The target was SdhE, an FAD assembly factor from a Gammaproteobacteria bacterium. Its binding site spanned several helices and adjoining loops, including one near the C-terminus.

Target sequence: MSASPNILWRCRRGIREMDLLLQQFVSRHYKDLTDEQKKSFSSLLDEADLDIMDWIMGRKPAPTEEYRNLINLICDINNPNYR

Starting antibody Fv: VH: QVQLQQSDAELVKPGASVKISCKASGYTFTSHSTHWAKQKPEQGLEWIGYIFLGLGITKYNEKFKGKATLTADKSSSTAYMQLNSLTSEDSAVYFCKRNRGNHWGQGTTLTVSS VL: DIQMTQSPASLSVSVGETVTITCRASENIYNQLAWYQQKQGKSPQLLVYAANKLVDGVPSRFSGSGSGTQYSLKINSLQSEDFGSYYCQHYLEIPFTFGGGTRLEIK

Predicted complex (target, then binder):
């Protein structure tokens, strides 16, 4: 099933770069996730914006392997990791 | 440090198959995708597909479905691309690349010669 | 599929000149565009991602610009080490197609 309006709405965090990454991720990948992975993505969207941004920027490791894998798919093929 | 080491150049006959490897080190292999690209001499680059082992996702350029098969092995941190039913049109340099950043393999030259 | 039309196919220029290479996408790619430099016999190397973000360590004489369907890579004050081929690539949706390339020859 393709992404619902609810998931798309939850990707609008009010932070330009994060909003772009999350919306592009949903457009490209959400339909390819398993039901378990979709639940994990929904849980990721419940996390604090600063935590999600720290994971995207590589300032802190994501707390689970599931979140780490999703974050690394959310980031585009060229967006650099934390150095 | 992130490194991607590809297998050696191959010289093969038409109709054969080949499996090119891309061994990763310096990062958690299952937490990133590995992309593949083809470059023919004096021609541009073509994107083939990617595999993300930790999420169980494999995607292909439709042009390469049936020609290329992408697999990966967690225990050896190695991505593979198998090319089937080789013709002279498959002669090229093939690159692997990790998602996120500027991390490329050195390239593997495939020559298909009758 | 989204087509990338890159121009020019080749250039012959002198050290110190300014060069602009362009890519046109067949539809809006929302700044999901990379520029690569490739030296002969080497892997491509990422110069620019997200249309205008310069990779760390790339000289500031390189810059990317554009939006929508029109994108450019500019090289100010060309240096001898800038010789090689340049490619754009969009990565909005699969397949992530490349432009046809630009061969930059230094006189």
């Amino acid at each position: 099933m393709s992404a619902s309006p609810n998931i798309l709405w939850r990707c609008r965090r009010g932070i330009r770069e994060m909003d772009l990454l999350l919306q592009q991720f949903v457009s490209r990948h959400y339909k390819d996730l398993t039901d378990e992975q979709k639940k994990s993505f929904s849980s990721l969207l419940d996390e604090a914006d600063l935590d999600i941004m720290d994971w995207i920027m590589g300032r802190k490791p994501a707390p689970t392997e599931e979140y780490r894998n999703l974050i690394n798919l959310i980031c585009d093929i060229n967006n650099p990791n934390y150095r | 440090q992130v490194q991607l080491q590809q297998s050696d150049a191959e010289l093969v006959k038409p109709g054969a198959s080949v499996k090119i490897s891309c061994k990763a080190s310096g990062y958690t292999f299952t937490s990133h995708s590995t992309h593949w690209a083809k470059q023919k001499p004096e021609q541009g680059l073509e994107w083939i597909g990617y595999i993300f082992l930790g999420l169980g996702i494999t995607k292909y350029n439709e042009k390469f479905k049936g020609k290329a098969t992408l697999t990966a092995d967690k225990s050896s941190s190695t991505a593979y691309m198998q090319l089937n039913s080789l013709t002279s049109e498959d002669s090229a340099v093939y690159f692997c690349k990790r998602n996120r950043g500027n991390h490329w393999g050195q390239g593997t030259t495939l020559t298909v010669s009758s | 599929d989204i087509q990338m039309t890159q121009s020019p196919a080749s250039l012959s220029v002198s050290v110190g000149e300014t060069v602009t290479i362009t890519c046109r996408a067949s539809e809006n790619i929302y700044n999901q565009l990379a520029w690569y430099q490739q030296k002969q016999g080497k892997s491509p190397q990422l110069l620019v991602y997200a249309a205008n973000k310069l990779v760390d360590g790339v000289p500031s004489r390189f810059s990317g610009s554009g939006s929508g369907t029109q994108y450019s890579l500019k090289i100010n004050s060309l240096q001898s080490e800038d010789f090689g081929s340049y490619y754009c690539q969009h990565y909005l949706e699969i397949p992530f197609t490349f432009g046809g390339g630009t061969r930059l020859e230094i006189k």

Residues are numbered sequentially along each chain, not by an antibody scheme. All structures and effects on binding described here came from computation rather than experiment. Each step mutated the template, meaning the best design so far.

## Step 1: Heavy-chain Gly54 and light-chain Tyr91

Heavy-chain Gly54→Tyr with light-chain Tyr91→Trp was predicted to impair binding severely. The glycine, in CDR-H2, had grazed target Asn69. The tyrosine, in CDR-L3, had rested against target Asp76 and Ile77 while its backbone hydrogen-bonded to Arg28. Both replacements added bulk and may have crowded the interface, but the variant could not be placed reliably, and neither could be blamed alone.

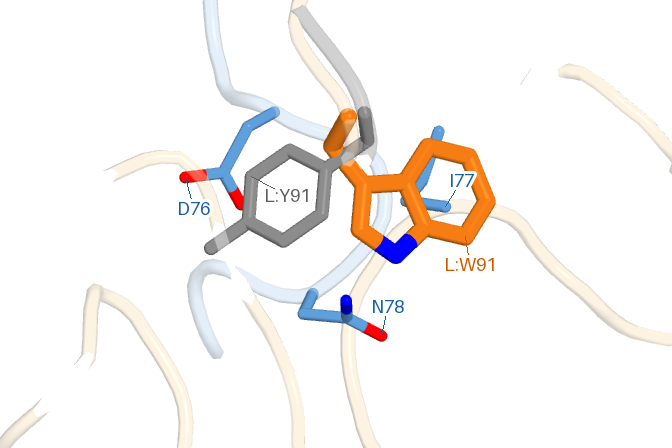
Light-chain Tyr91→Trp is laid onto the template's pose, with the old side chain gray, the new one orange, and target Asp76, Ile77 and Asn78 blue. Only one of the repeated predictions is pictured each time, with dashes for its possible hydrogen bonds; some don't hold up in repeat predictions, and the text doesn't count them.

## Step 2: Heavy-chain Gly54

On its own, heavy-chain Gly54→Leu was predicted to impair binding greatly. No dependable complex emerged to show what became of the slight contact with target Asn69. Glycine needs little room and allows unusual backbone angles, and either property may have mattered here.

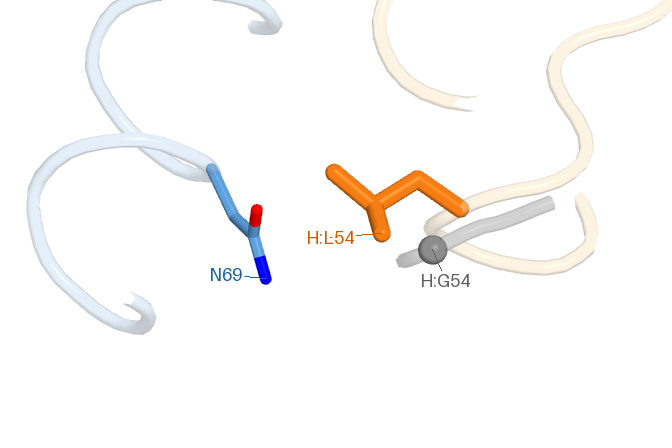
Heavy-chain Gly54→Leu is shown beside target Asn69.

## Step 3: Heavy-chain Phe52 and Arg98

Pairing heavy-chain Phe52→Val in CDR-H2 with heavy-chain Arg98→Asp in CDR-H3 was predicted to impair binding sharply. The phenylalanine had covered target Asn69, Asn72 and Leu73, whereas the arginine had only brushed Ile77 and Asn81. The variant's position on the target was uncertain, so the lost ring and the reversed charge both remained possible causes.

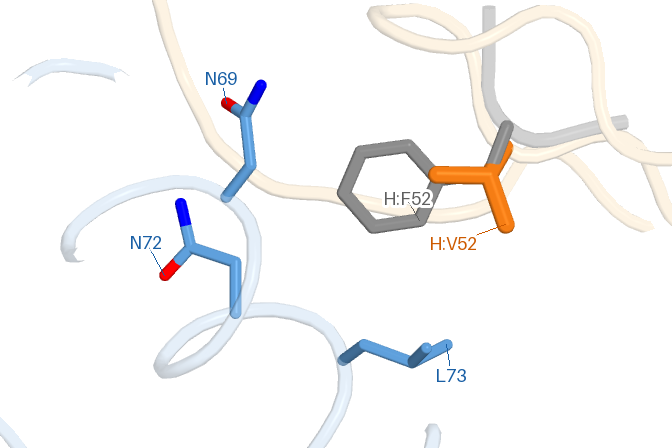
Heavy-chain Phe52→Val is laid onto the template's pose near target Asn69, Asn72 and Leu73.

## Step 4: Heavy-chain Phe52

Heavy-chain Phe52→Asn brought a large predicted impairment of binding. Where the ring had lain across target Asn69, Asn72 and Leu73, asparagine scarcely reached Leu73. Heavy-chain Gly101 also lost its backbone hydrogen bond to target Asn78. A small polar group probably could not replace a broad nonpolar face against this helix.

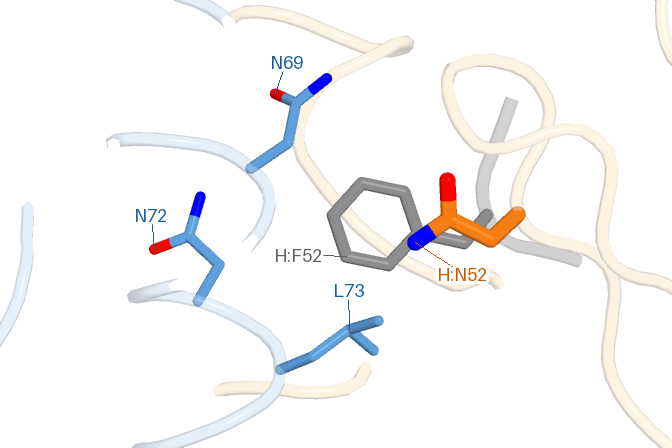
Heavy-chain Phe52→Asn appears with target Asn69, Asn72 and Leu73.

## Step 5: Heavy-chain Leu55

In CDR-H2, heavy-chain Leu55→Phe was predicted to impair binding strongly. Leucine had nestled against target Gln37, Asn69 and Leu73, with its backbone hydrogen-bonded to Gln37. Phenylalanine reached Leu33 and Leu70 as well but lost that bond. The rigid ring may have fitted poorly despite touching more of the target.

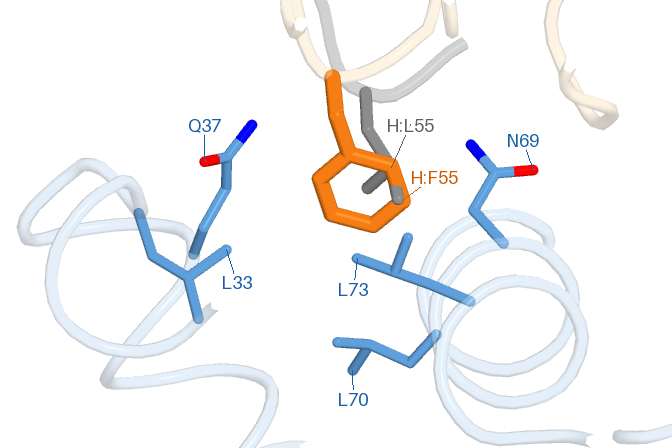
Heavy-chain Leu55→Phe is shown among target Leu33, Gln37, Asn69, Leu70 and Leu73.

## Step 6: Heavy-chain Ser31

With heavy-chain Ser31→Tyr in CDR-H1, binding was predicted to be severely impaired. Serine had touched target Arg68 and hydrogen-bonded to Asn69 and, through its backbone, Asn72. Tyrosine bonded to Arg68 instead and merely leaned on the asparagines. The antibody shifted, and heavy-chain His35 and Lys97 lost contact with target Ile77, suggesting that the ring could not fit without disturbing other regions.

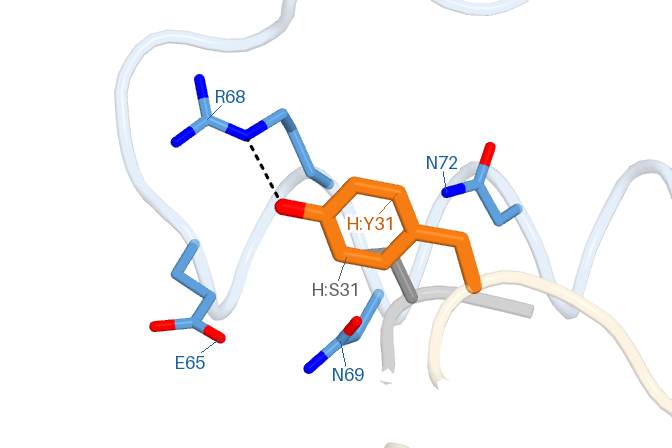
Heavy-chain Ser31→Tyr appears beside target Glu65, Arg68, Asn69 and Asn72.

## Step 7: Heavy-chain Leu55

Heavy-chain Leu55→Tyr was predicted to impair binding greatly. No trustworthy arrangement was found to compare with leucine's fit against target Gln37, Asn69 and Leu73. Taken with the phenylalanine result, this suggested that the site suited a branched aliphatic side chain better than an aromatic one.

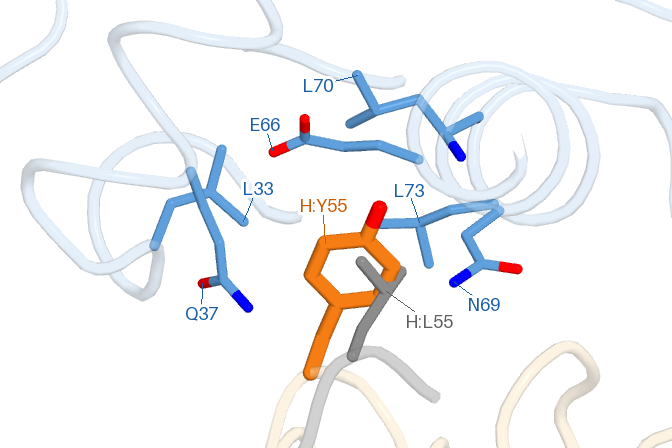
Heavy-chain Leu55→Tyr is drawn with target residues including Gln37, Asn69 and Leu73.

## Step 8: Heavy-chain Arg100 and Gly101

Together, heavy-chain Arg100→Lys and Gly101→Pro in CDR-H3 were predicted to impair binding. Arginine had hydrogen-bonded to target Asn72 and the backbones of Ile56, Asn79 and Pro80. The two original residues had also paired, backbone to backbone, with target Ile77 and Asn78. In the shifted complex, lysine only lay against Asp76 and Tyr82, and proline grazed Asn81. Losing that network was a likely cause, though this step did not separate the mutations.

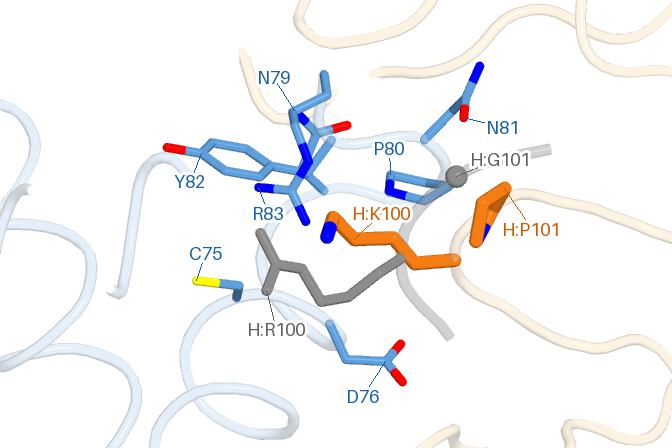
Heavy-chain Arg100→Lys and Gly101→Pro appear with target Cys75, Asp76 and Asn79 through Arg83.

## Step 9: Heavy-chain Arg100

Made singly, heavy-chain Arg100→Thr was predicted to impair binding. Threonine kept the backbone pairing with target Ile77 and touched Tyr82, but arginine's other hydrogen bonds vanished, as did that between heavy-chain Gly101 and target Asn78. Arginine's long reach and multiple hydrogen-bond donors probably suited the target loop's exposed carbonyls.

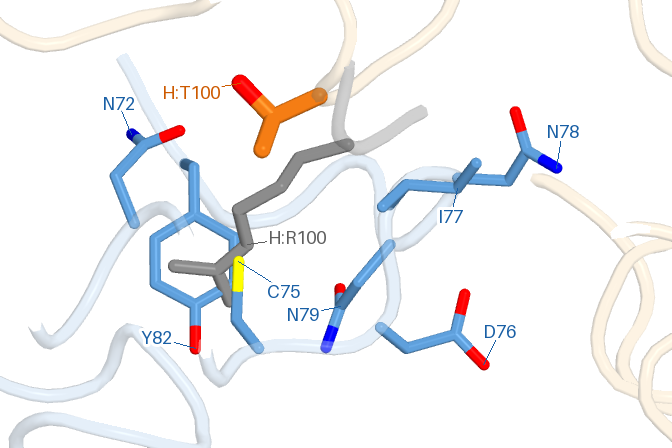
Heavy-chain Arg100→Thr is shown with target Asn72, Cys75 through Asn79, and Tyr82.

## Step 10: Heavy-chain Thr30 and Arg100

Combining heavy-chain Thr30→Lys and Arg100→Ser was predicted to impair binding severely. The threonine, in CDR-H1, had made only glancing contact with target Glu65 and Asn69, while the arginine had gripped the C-terminal loop. The variant had no reliable binding geometry. Removing arginine plausibly contributed, but the lysine's share was unknown.

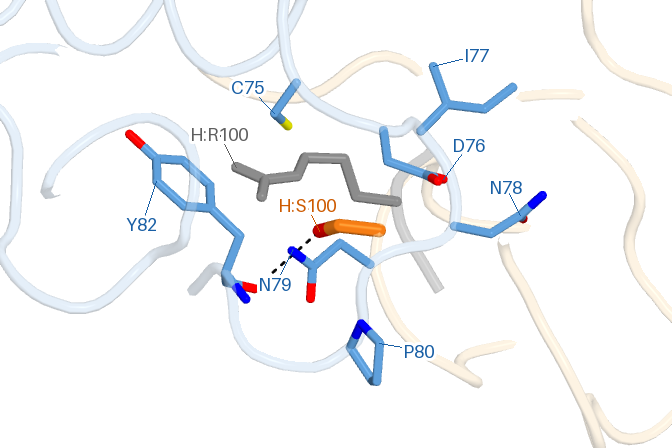
Heavy-chain Arg100→Ser appears beside target Cys75 through Pro80 and Tyr82.

## Step 11: Heavy-chain Gly101

Heavy-chain Gly101→Pro, this time alone, was predicted to impair binding. The backbone hydrogen bond with target Asn78 gave way to faint contact with Pro80 and Asn81, and heavy-chain Lys97 and Asn99 lost bonds to the target backbone. Proline lacks an amide hydrogen and restricts backbone rotation, which probably disrupted the pairing of the two loops.

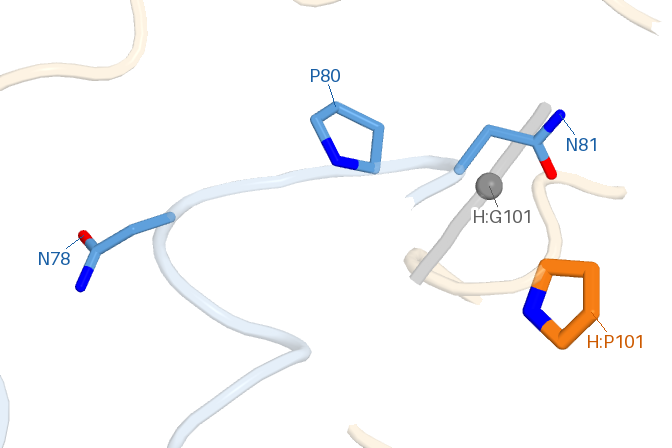
Heavy-chain Gly101→Pro is drawn with target Asn78, Pro80 and Asn81.

## Step 12: Light-chain Tyr49

The framework mutation light-chain Tyr49→Trp was predicted to improve binding, and this variant replaced the starting design as the template. Tyrosine had lain against target Asn78, Asn79 and Pro80. Tryptophan kept these contacts and added Asp76, so its wider ring probably covered the loop better. Heavy-chain contacts rearranged too: His32 and Arg100 now met target Tyr82, although some contacts with target Ile77 and Ile56 were lost.

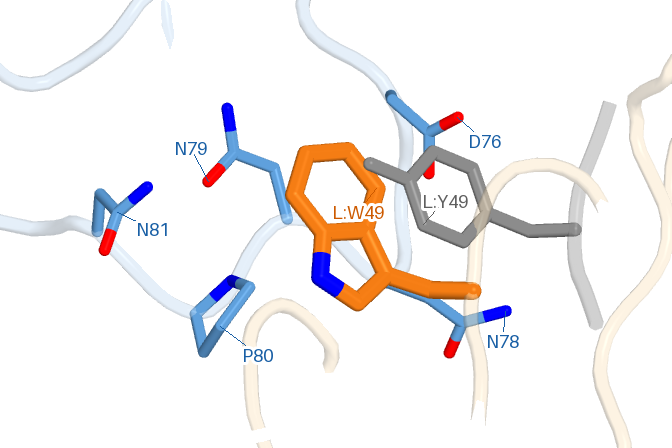
Light-chain Tyr49→Trp is shown with target Asp76 and Asn78 through Asn81.

## Step 13: Light-chain Ala50 and Leu92

With light-chain Ala50→Gly in CDR-L2 and Leu92→Ala in CDR-L3, binding was predicted to improve, and both entered the template. Light-chain position 50 only skimmed target Asp76 before and after. Position 92 kept its backbone hydrogen bond to target Arg28 and gained one to Gln24. Heavy-chain Tyr50, Ile57 and Lys59 gained contacts with target Leu73, His29 and Arg28, respectively, while a few others disappeared. Smaller residues may have let the antibody settle differently, but neither mutation could be credited alone.

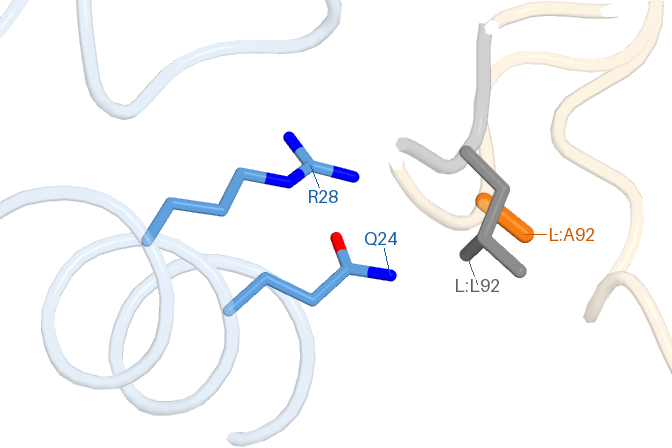
Light-chain Leu92→Ala appears beside target Gln24 and Arg28.

## Step 14: Light-chain Tyr91 and Ala92

Light-chain Tyr91→Phe with Ala92→Tyr was predicted to leave binding essentially unchanged, so the template was kept. Phenylalanine, lacking the hydroxyl, lost a hydrogen bond to target Asp76 but lay against Ile77 and Asn78. The new tyrosine added packing against target Gln24, and both positions retained their backbone hydrogen bonds. Gains and losses may have cancelled.

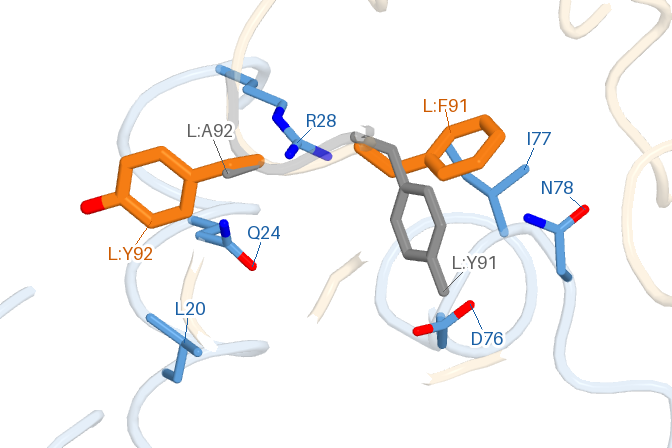
Light-chain Tyr91→Phe and Ala92→Tyr are shown with target Leu20, Gln24, Arg28 and Asp76 through Asn78.

## Step 15: Heavy-chain Gly101 and light-chain Trp49

Heavy-chain Gly101→Asn plus light-chain Trp49→Ser was predicted to impair binding greatly. Asparagine lost glycine's backbone bond with target Asn78. Serine hydrogen-bonded to that residue's backbone but gave up tryptophan's contacts with Asp76, Asn79 and Pro80, and the antibody moved. Either mutation, or both, may have loosened the hold on this loop.

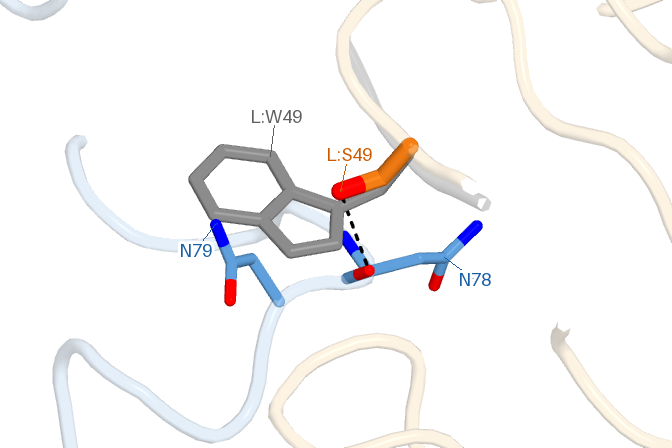
Light-chain Trp49→Ser appears near target Asn78 and Asn79, with the template laid onto the new pose.

## Step 16: Heavy-chain Ile57 and light-chain Ala92

Heavy-chain Ile57→Lys in CDR-H2, together with light-chain Ala92→Gln, was predicted to impair binding sharply. Lysine kept isoleucine's contact with target His29, reached Leu73 and formed a salt bridge with Asp32. Glutamine hydrogen-bonded to target Gln24 and Arg28, though alanine's backbone bond to Gln24 was lost. Meanwhile, heavy-chain Tyr50 lost its bond to target His29 and its packing against Leu73. These mixed changes did not readily explain so large an effect.

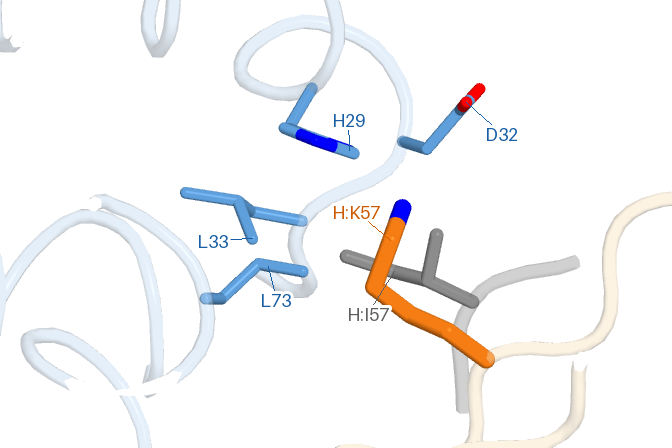
Heavy-chain Ile57→Lys is drawn with target His29, Asp32, Leu33 and Leu73.

## The resulting design and its lessons

The best design was the template from step 13, carrying light-chain Tyr49→Trp, Ala50→Gly and Leu92→Ala. It was predicted to bind far better than the starting antibody, with a confidently modelled interface.

Final sequence: VH: QVQLQQSDAELVKPGASVKISCKASGYTFTSHSTHWAKQKPEQGLEWIGYIFLGLGITKYNEKFKGKATLTADKSSSTAYMQLNSLTSEDSAVYFCKRNRGNHWGQGTTLTVSS VL: DIQMTQSPASLSVSVGETVTITCRASENIYNQLAWYQQKQGKSPQLLVWGANKLVDGVPSRFSGSGSGTQYSLKINSLQSEDFGSYYCQHYAEIPFTFGGGTRLEIK

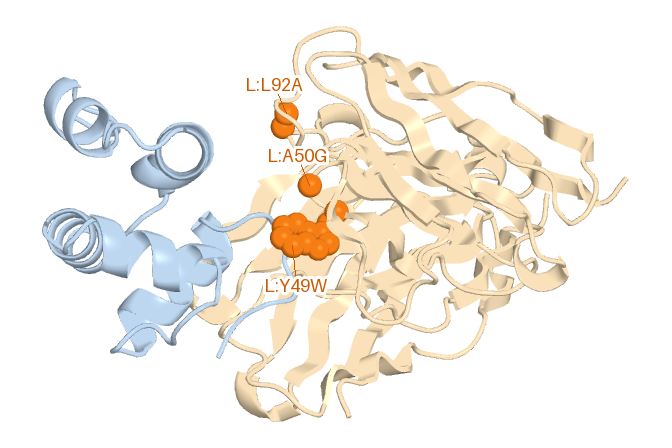
The final complex is shown with the target pale blue, the binder pale orange, and side chains that differ from the start as orange spheres.

The predictions favored a binder that held the target's C-terminal loop with both chains. Heavy-chain Arg100 supplied a long side chain rich in hydrogen-bond donors, heavy-chain Gly101 a flexible backbone able to pair with target Asn78, and light-chain Trp49 a broad aromatic surface. Light-chain positions 91 and 92 engaged target Arg28 through their backbones, and tyrosine with alanine served about as well as phenylalanine with tyrosine.

Against the target's helices, the predictions favored the original heavy-chain residues: small polar Ser31, aromatic Phe52, compact Gly54 and aliphatic Leu55. They argued against bulk at heavy-chain positions 31 and 54, a small replacement at 52, rings at 55, loss of arginine at 100 and proline at 101. Extra contacts, even a salt bridge, did not ensure better predicted binding.